Engineering an antibody against a RelE/ParE family toxin

The surface covered by the antibody ran from the toxin's amino-terminal strand onto neighboring helical segments, where hydrophobic side chains lay among charged ones. The target was a RelE/ParE family toxin from a type II toxin-antitoxin system. All structures and binding effects described here were predicted by computation, and none was measured.

Target sequence: MWEVKVGKDVLKRAEKLPPANRKKLLEFIRGLYVTPFPQGFDVVPVKGKKAKKFGKRGVYRVRIGDYRLIYTVNWEDRIISLVELNPRGRAYK

Starting antibody variable domains: VH: EVQLVQSGAEVKKPGDSLKISCKGSGYIYELFSIGWVRQKPGKGLEWMGIILPLLSIARYSPSSLGQVSISVDKSISTAYLQWSSLKASDTAMYYCARIYIYFHSADDDDEDTYWGQGTLVTVSS VL: QSVLTQPPSVSAAPGQKVTISCSGSNSNIGKYAVSWYQQLPETAPKLLIYENNKRPSGIPDRFSGSKSGTSATLGITGLQTGDEADYYCGTFDSRAKTWVFGTGTKVTVL

The two are predicted to dock like this:
Amino acid sequence: MWEVKVGKDVLKRAEKLPPANRKKLLEFIRGLYVTPFPQGFDVVPVKGKKAKKFGKRGVYRVRIGDYRLIYTVNWEDRIISLVELNPRGRAYK
Amino acid sequence: EVQLVQSGAEVKKPGDSLKISCKGSGYIYELFSIGWVRQKPGKGLEWMGIILPLLSIARYSPSSLGQVSISVDKSISTAYLQWSSLKASDTAMYYCARIYIYFHSADDDDEDTYWGQGTLVTVSS
Amino acid sequence: QSVLTQPPSVSAAPGQKVTISCSGSNSNIGKYAVSWYQQLPETAPKLLIYENNKRPSGIPDRFSGSKSGTSATLGITGLQTGDEADYYCGTFDSRAKTWVFGTGTKVTVL
């Protein structure tokens, strides 16, 4: 089983999420205790400058409704850390 | 504001059942573990166990395993500590606490532990 | 047997400094962040220090924490009569897979 930690910034933003997005976030977090890649979620690696900001290893992104969640995976200690939760940008709005 | 409010004091006899409660408010309940701590008269603090509401999975200290049950009702943000058959040695003050233990301090954090006011349980014949 | 050991008591005159040790192992203090709790008479414990050396809002800077190897230390300078309390260290223990408290230290102001 993985340990999952919620960063302070993520916690603050999660408190302001619409109920449906909060529910989806909680379901994703529940899945993270079993695997860094929960089924039913589109997880992609984070590369380049963004990965360097959070360390170069094990940085991932997932869409939660209109938000993006960034998290890190420490494979050696089996710790997943939720580090950033931001609204998705819109191309035209 | 984060608050943990516990049920009131109990006076019981050996063999009685008991379920005491700890209601959390002011935060996303499912994301934080709730621990139970026992303090017998004149003694120090002793961890009994912890539950993560998101998973409803409890872990027990060796001394508490098989002696009590820790559970949660997420719909009312309430954790429980339960005995099926109290013993006189269960006489103690019981605290719940919201615990945040595993975070690398990449930034300044707020307080990571909040305590309930305690529930005194007295078991005597 | 306790996995975290503290002296049973320490005492000093007002204005003086006391230190409280917390001795553990590689399975607890050596791996995980240490917290300190103050328990005034007849009250619930109160978080005093977290993440080894950080103070919550409202805790004066005369309270300090440190950690070296498998031991942690709480320091109290400028000792006041209001500091008479029991003090506990706490951390996670990977062998027991649960949180543990130290044995507790009673601070007496002479």

The prefixes H: and L: denote the antibody's heavy and light chains, and toxin residues carry no prefix. Numbering is sequential along each chain. Initially, the first two heavy-chain binding loops, CDR-H1 and CDR-H2, covered the helical surface, while CDR-H3 met the strand.

As a result of H:Phe32Met and H:Asp109Glu, predicted affinity fell below that of the starting design. Methionine still rested against Leu11, but glutamate lost the aspartate's faint contact with Lys8, and the antibody shifted on the toxin. A rigid ring may have suited Leu11 better than a flexible chain. Neither substitution was kept.

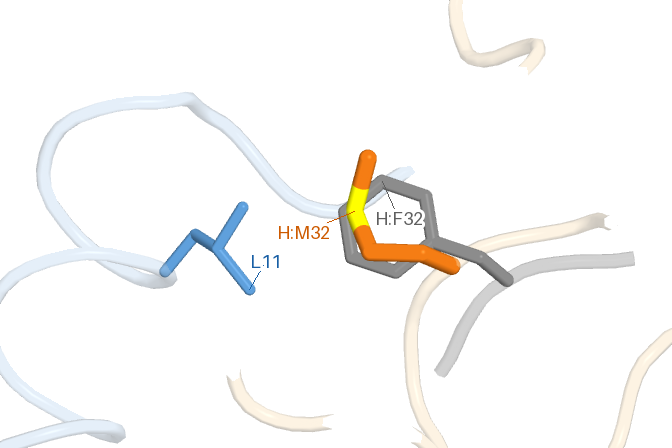
H:Phe32Met beside Leu11, with the old side chain gray, the new one orange and the toxin residue blue. In every panel, a dashed line is a polar contact in that particular model; the text counts only contacts that most of the models share.

In simulations of the complex, the H:Leu54Ile and H:Tyr100Arg mutant was predicted to bind more favorably than the starting design. Isoleucine retained Ile29 and Arg30, exchanged Leu26 for Tyr33, and added a backbone hydrogen bond to Arg30. Arginine preserved the tyrosine's hydrogen bond to the Val6 backbone. As the antibody repositioned, H:Leu31 reached Leu11, H:His104 formed a backbone hydrogen bond to Glu3, and H:Asp107 made a salt bridge with Lys5. The benefit may therefore have come from a better overall fit. This mutant became the best design so far.

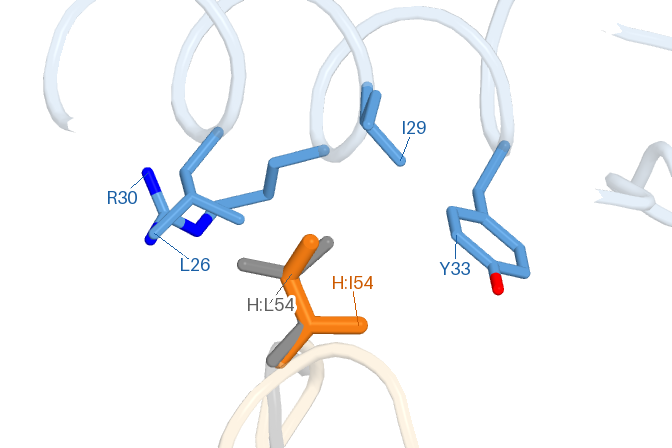
H:Leu54Ile with Leu26, Ile29, Arg30 and Tyr33.

After H:Leu31Tyr, H:Phe103Arg and H:Asp109Trp, the antibody was predicted to bind more loosely than the best design so far. Tyrosine traded Ile29 for Ala14, arginine settled against Glu3, which phenylalanine had only brushed, and tryptophan found no lasting partner. H:Ile28 lost Leu26, and H:His104 lost its backbone bond to Glu3. These losses perhaps outweighed the new contacts, and the mutant was set aside.

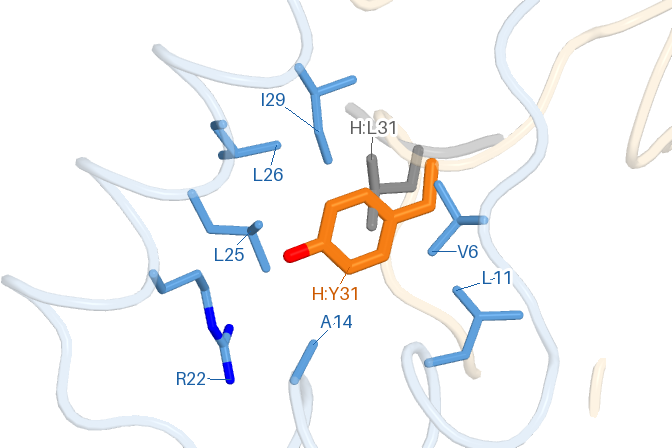
H:Leu31Tyr among Leu11, Ala14, Leu26 and Ile29.

Consider H:Ile54Tyr with H:Glu111Gln, which greatly worsened predicted binding and was discarded. No reliable arrangement of the complex emerged, so the new contacts were unknown. Tyrosine may have been too bulky for the isoleucine's place against Ile29, Arg30 and Tyr33, while neutral glutamine could not reproduce the glutamate's salt bridge with Lys8.

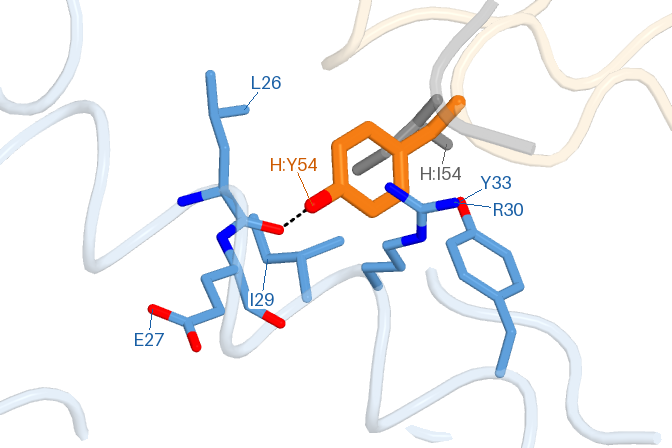
H:Ile54Tyr with Ile29, Arg30 and Tyr33.

With H:Tyr102Arg and H:Asp109Glu, computed affinity stayed about level. Tyrosine had lain along Glu3, Val4 and Lys5, and aspartate had grazed Lys8, whereas neither replacement held a steady contact. The ring's packing thus appeared dispensable, but the mutant offered no advantage and was not adopted.

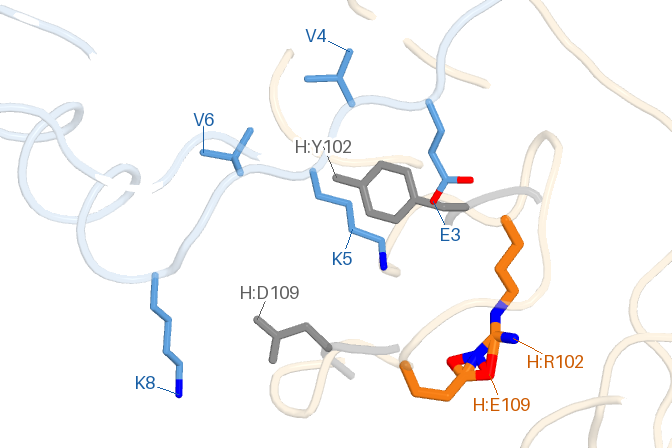
H:Tyr102Arg and H:Asp109Glu with Glu3, Val4, Lys5 and Lys8.

For the H:Pro53Thr, H:His104Leu and H:Asp107Tyr mutant, binding was expected to be stronger than for the best design so far. Leucine kept the histidine's packing and backbone bond at Glu3 and also reached Met1, a suitable nonpolar partner. H:Thr53, like the proline, had no steady contact, and H:Tyr107 gave up the salt bridge with Lys5. Elsewhere, H:Arg100 gained Leu11, while H:Leu31 lost Ile29 and H:Ile54 lost its backbone bond to Arg30. Added hydrophobic packing plausibly outweighed these losses, although no single substitution could be credited. All three were carried forward.

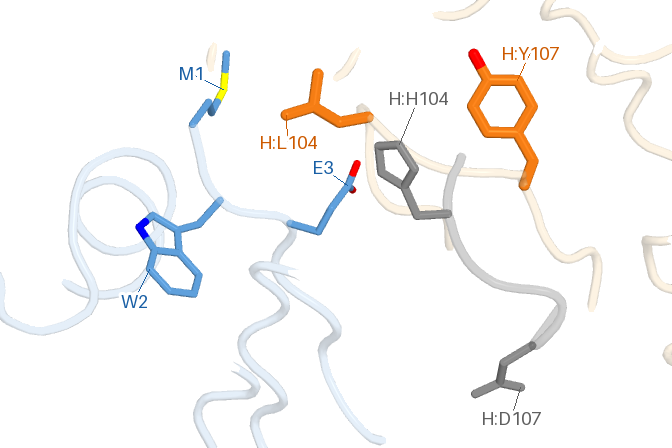
H:His104Leu and H:Asp107Tyr with Met1, Trp2 and Glu3, the earlier antibody superimposed on the new pose.

As a result of H:Leu52Asp and H:Leu104Lys, predicted affinity dropped sharply, and the pair was rejected. H:Leu52 had rested on Tyr33 and H:Leu104 on Met1 and Glu3, but neither charged replacement engaged the toxin. Even lysine failed to pair with Glu3, suggesting that an opposite charge nearby was no substitute for nonpolar packing.

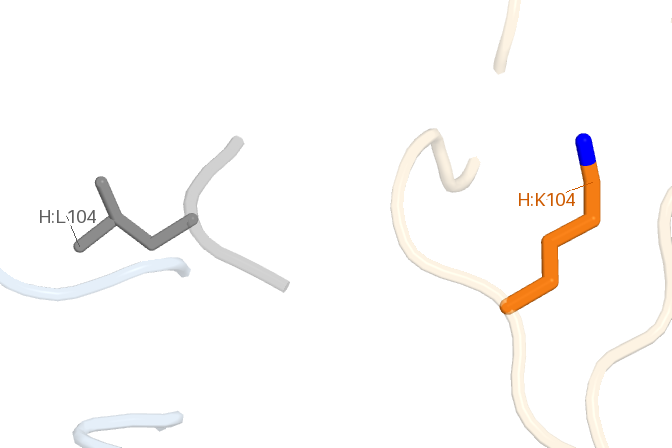
H:Leu104Lys, with the earlier antibody superimposed on the new pose and no toxin residue near enough to draw.

In simulations, the H:Ile28Leu, H:Leu31Phe and H:Phe103Asn mutant was predicted to bind less favorably than the best design so far. H:Phe31 extended beyond Leu11 and Leu26 to Val6, Ala14, Leu25 and Ile29, and asparagine leaned on Glu3. However, H:Leu28 lost Leu26, and both H:Leu104 and H:Ser105 lost their backbone bonds to Glu3. Broader packing on the helices may have come at the strand's expense. The mutant was dropped.

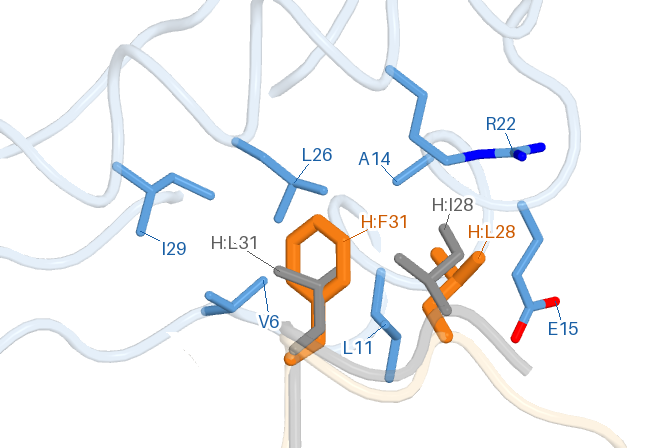
H:Leu31Phe and H:Ile28Leu with Leu11, Ala14, Glu15, Arg22 and Leu26.

After H:Ile28Arg, H:Glu30Tyr and H:Tyr102Thr, the antibody was predicted to bind far more loosely. It could not be placed dependably on the toxin and was abandoned. H:Ile28 had touched Ala14, Glu15, Arg22 and Leu26, H:Glu30 had paired with Arg30, and H:Tyr102 had covered the strand. Adding positive charge and removing negative charge near the toxin's arginines was one possible cause.

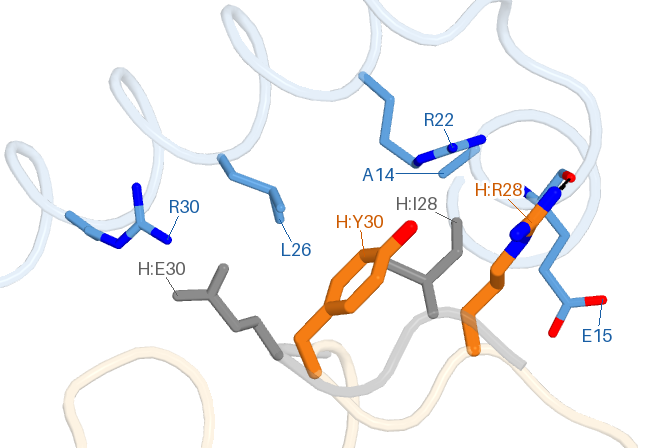
H:Ile28Arg and H:Glu30Tyr with Ala14, Glu15, Arg22, Leu26 and Arg30.

Consider next H:Tyr102His, H:Leu104Phe and H:Ser105Thr, which left predicted binding essentially unchanged. Histidine retained only Lys5 among the tyrosine's partners. Phenylalanine lost Met1 but preserved the packing and backbone bond at Glu3, and threonine, like serine, hydrogen-bonded to Glu3. Keeping hold of that residue may have been sufficient. The best design so far stood.

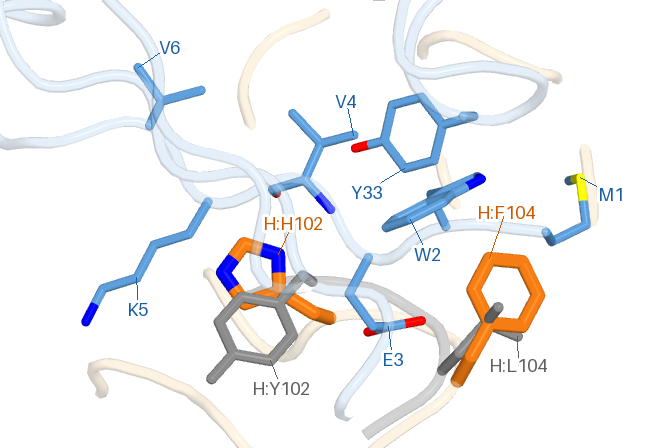
H:Tyr102His and H:Leu104Phe with Met1, Glu3, Val4 and Lys5.

With H:Leu31Trp, H:Arg100Asp and H:Leu104Met, computed affinity decreased greatly. Tryptophan added Ala14, Leu25 and Ile29 to the leucine's partners, but aspartate lost Val6 and Leu11, and methionine lost Met1 and Glu3. The antibody shifted, and H:Leu52 parted from Tyr33. Extra helical packing again seemed unable to compensate for lost strand contacts, and none of the substitutions was retained.

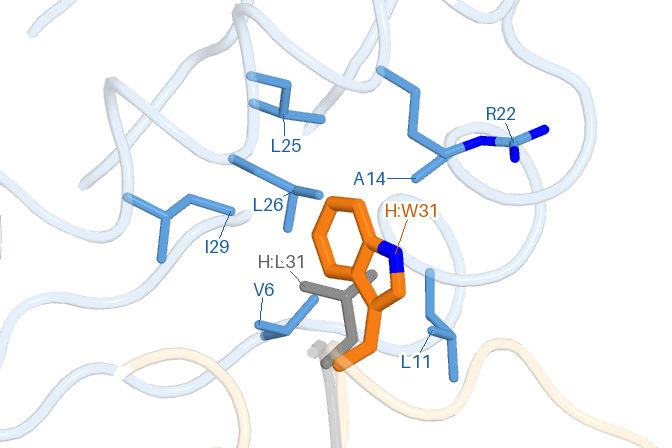
H:Leu31Trp among Leu11, Ala14, Leu25, Leu26 and Ile29.

For the H:Ser33Leu, H:Tyr102Thr and H:Phe103Ser mutant, binding was expected to be on par with the best design so far, which remained in place. Position H:33 had no steady contact before or after. Threonine only skimmed Val4 and Lys5, while H:Ser103 replaced a glancing contact at Glu3 with a hydrogen bond. Tolerance of H:Tyr102Thr here suggested that the earlier mutant containing it had suffered mainly from its changes at H:28 and H:30.

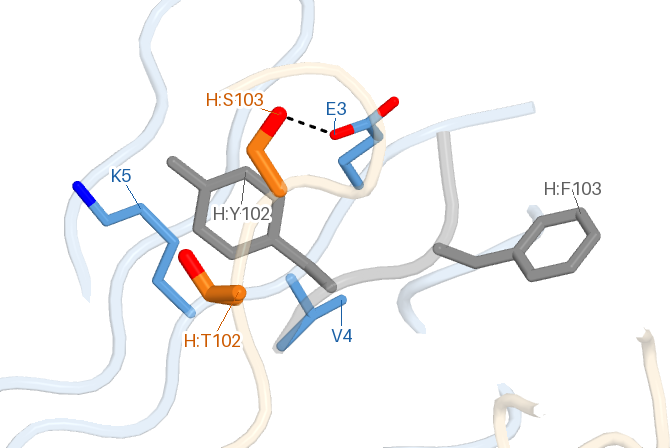
H:Tyr102Thr and H:Phe103Ser with Glu3, Val4 and Lys5.

As a result of H:Leu31Asp, H:Ile57Val and H:Leu104Tyr, predicted affinity fell steeply, and the mutant was discarded. No trustworthy complex was available to explain the loss. Placing a charge against Leu11 and Leu26 was probably costly, although the other substitutions could have disturbed the packing of H:Leu104 on Met1 and Glu3 or the slight contact of H:Ile57 with Met1.

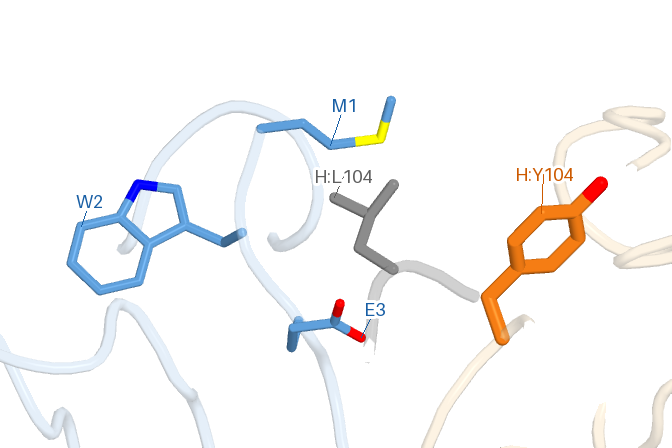
H:Leu104Tyr with Met1, Trp2 and Glu3, the mutant superimposed on the earlier design's pose.

In simulations, the H:Phe32Met and H:Arg100Tyr mutant was predicted to bind less favorably than the best design so far. Both positions lost Leu11, and tyrosine merely brushed Val6, whose backbone arginine had hydrogen-bonded. Tyrosine had made that bond in the starting design, so its fit apparently depended on the surrounding residues. The pair was not kept.

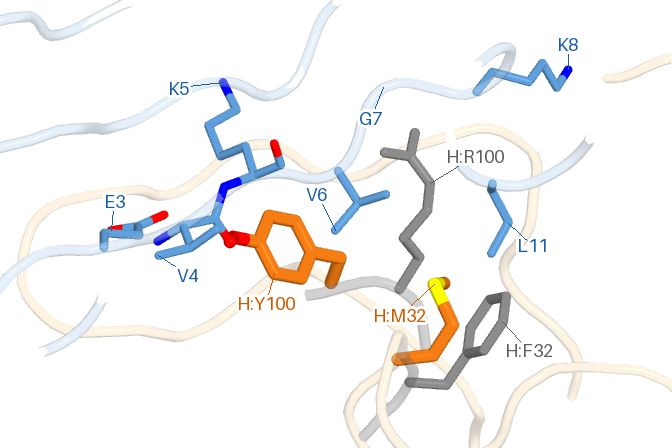
H:Arg100Tyr and H:Phe32Met with Val6, Gly7, Lys8 and Leu11.

After H:Ile28Glu, H:Leu104Asn and H:Asp112Gln, the antibody was predicted to bind more loosely. Glutamate formed a salt bridge with Arg22 but surrendered Ala14 and Glu15. Asparagine lost Met1 and scarcely reached Glu3. Glutamine lost the aspartate's light contact with Lys8, and the H:Glu111 salt bridge to that lysine also disappeared. The new ion pair apparently could not offset these losses, and the mutant was rejected.

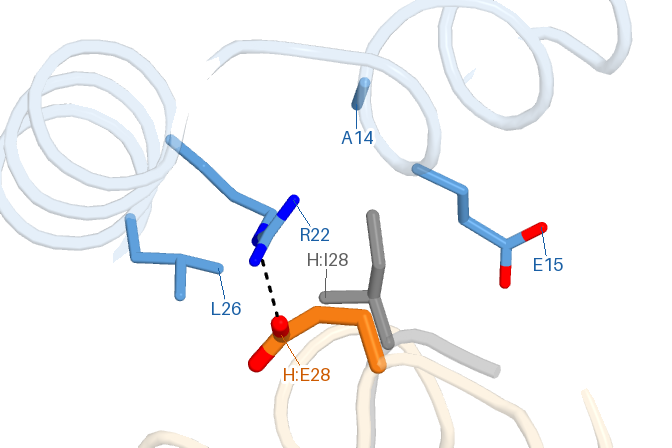
H:Ile28Glu with Ala14, Glu15, Arg22 and Leu26.

The best design overall carried H:Pro53Thr, H:Leu54Ile, H:Tyr100Arg, H:His104Leu and H:Asp107Tyr, and was predicted to bind far better than the starting antibody.

Final sequences: VH: EVQLVQSGAEVKKPGDSLKISCKGSGYIYELFSIGWVRQKPGKGLEWMGIILTILSIARYSPSSLGQVSISVDKSISTAYLQWSSLKASDTAMYYCARIRIYFLSAYDDDEDTYWGQGTLVTVSS VL: QSVLTQPPSVSAAPGQKVTISCSGSNSNIGKYAVSWYQQLPETAPKLLIYENNKRPSGIPDRFSGSKSGTSATLGITGLQTGDEADYYCGTFDSRAKTWVFGTGTKVTVL

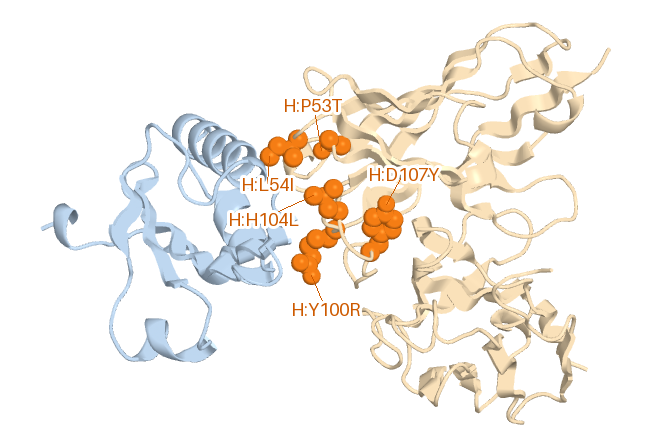
The final complex, with the toxin pale blue, the antibody pale orange and the substituted side chains as orange spheres.

On the helical surface, the predictions favored moderately sized aliphatic side chains: H:Ile28 and H:Leu31 around Leu26, and H:Leu52, H:Ile54 and H:Leu55 around Tyr33. The ring of H:Phe32 covered Leu11, while acidic H:Glu30 and H:Glu111 paired with Arg30 and Lys8. Along the strand, the predictions favored H:Arg100 bonded to the Val6 backbone, leucine or phenylalanine at H:104, and hydrogen bonds from H:104 and H:105 to Glu3. H:102 tolerated varied side chains.

Because every mutant combined substitutions, these preferences remained inferences. The predictions argued against aromatic bulk at H:31 or H:54, charge at H:28, H:31, H:52 or H:104, an acid at H:100, and extra helical packing gained at the cost of hydrogen bonds to the strand.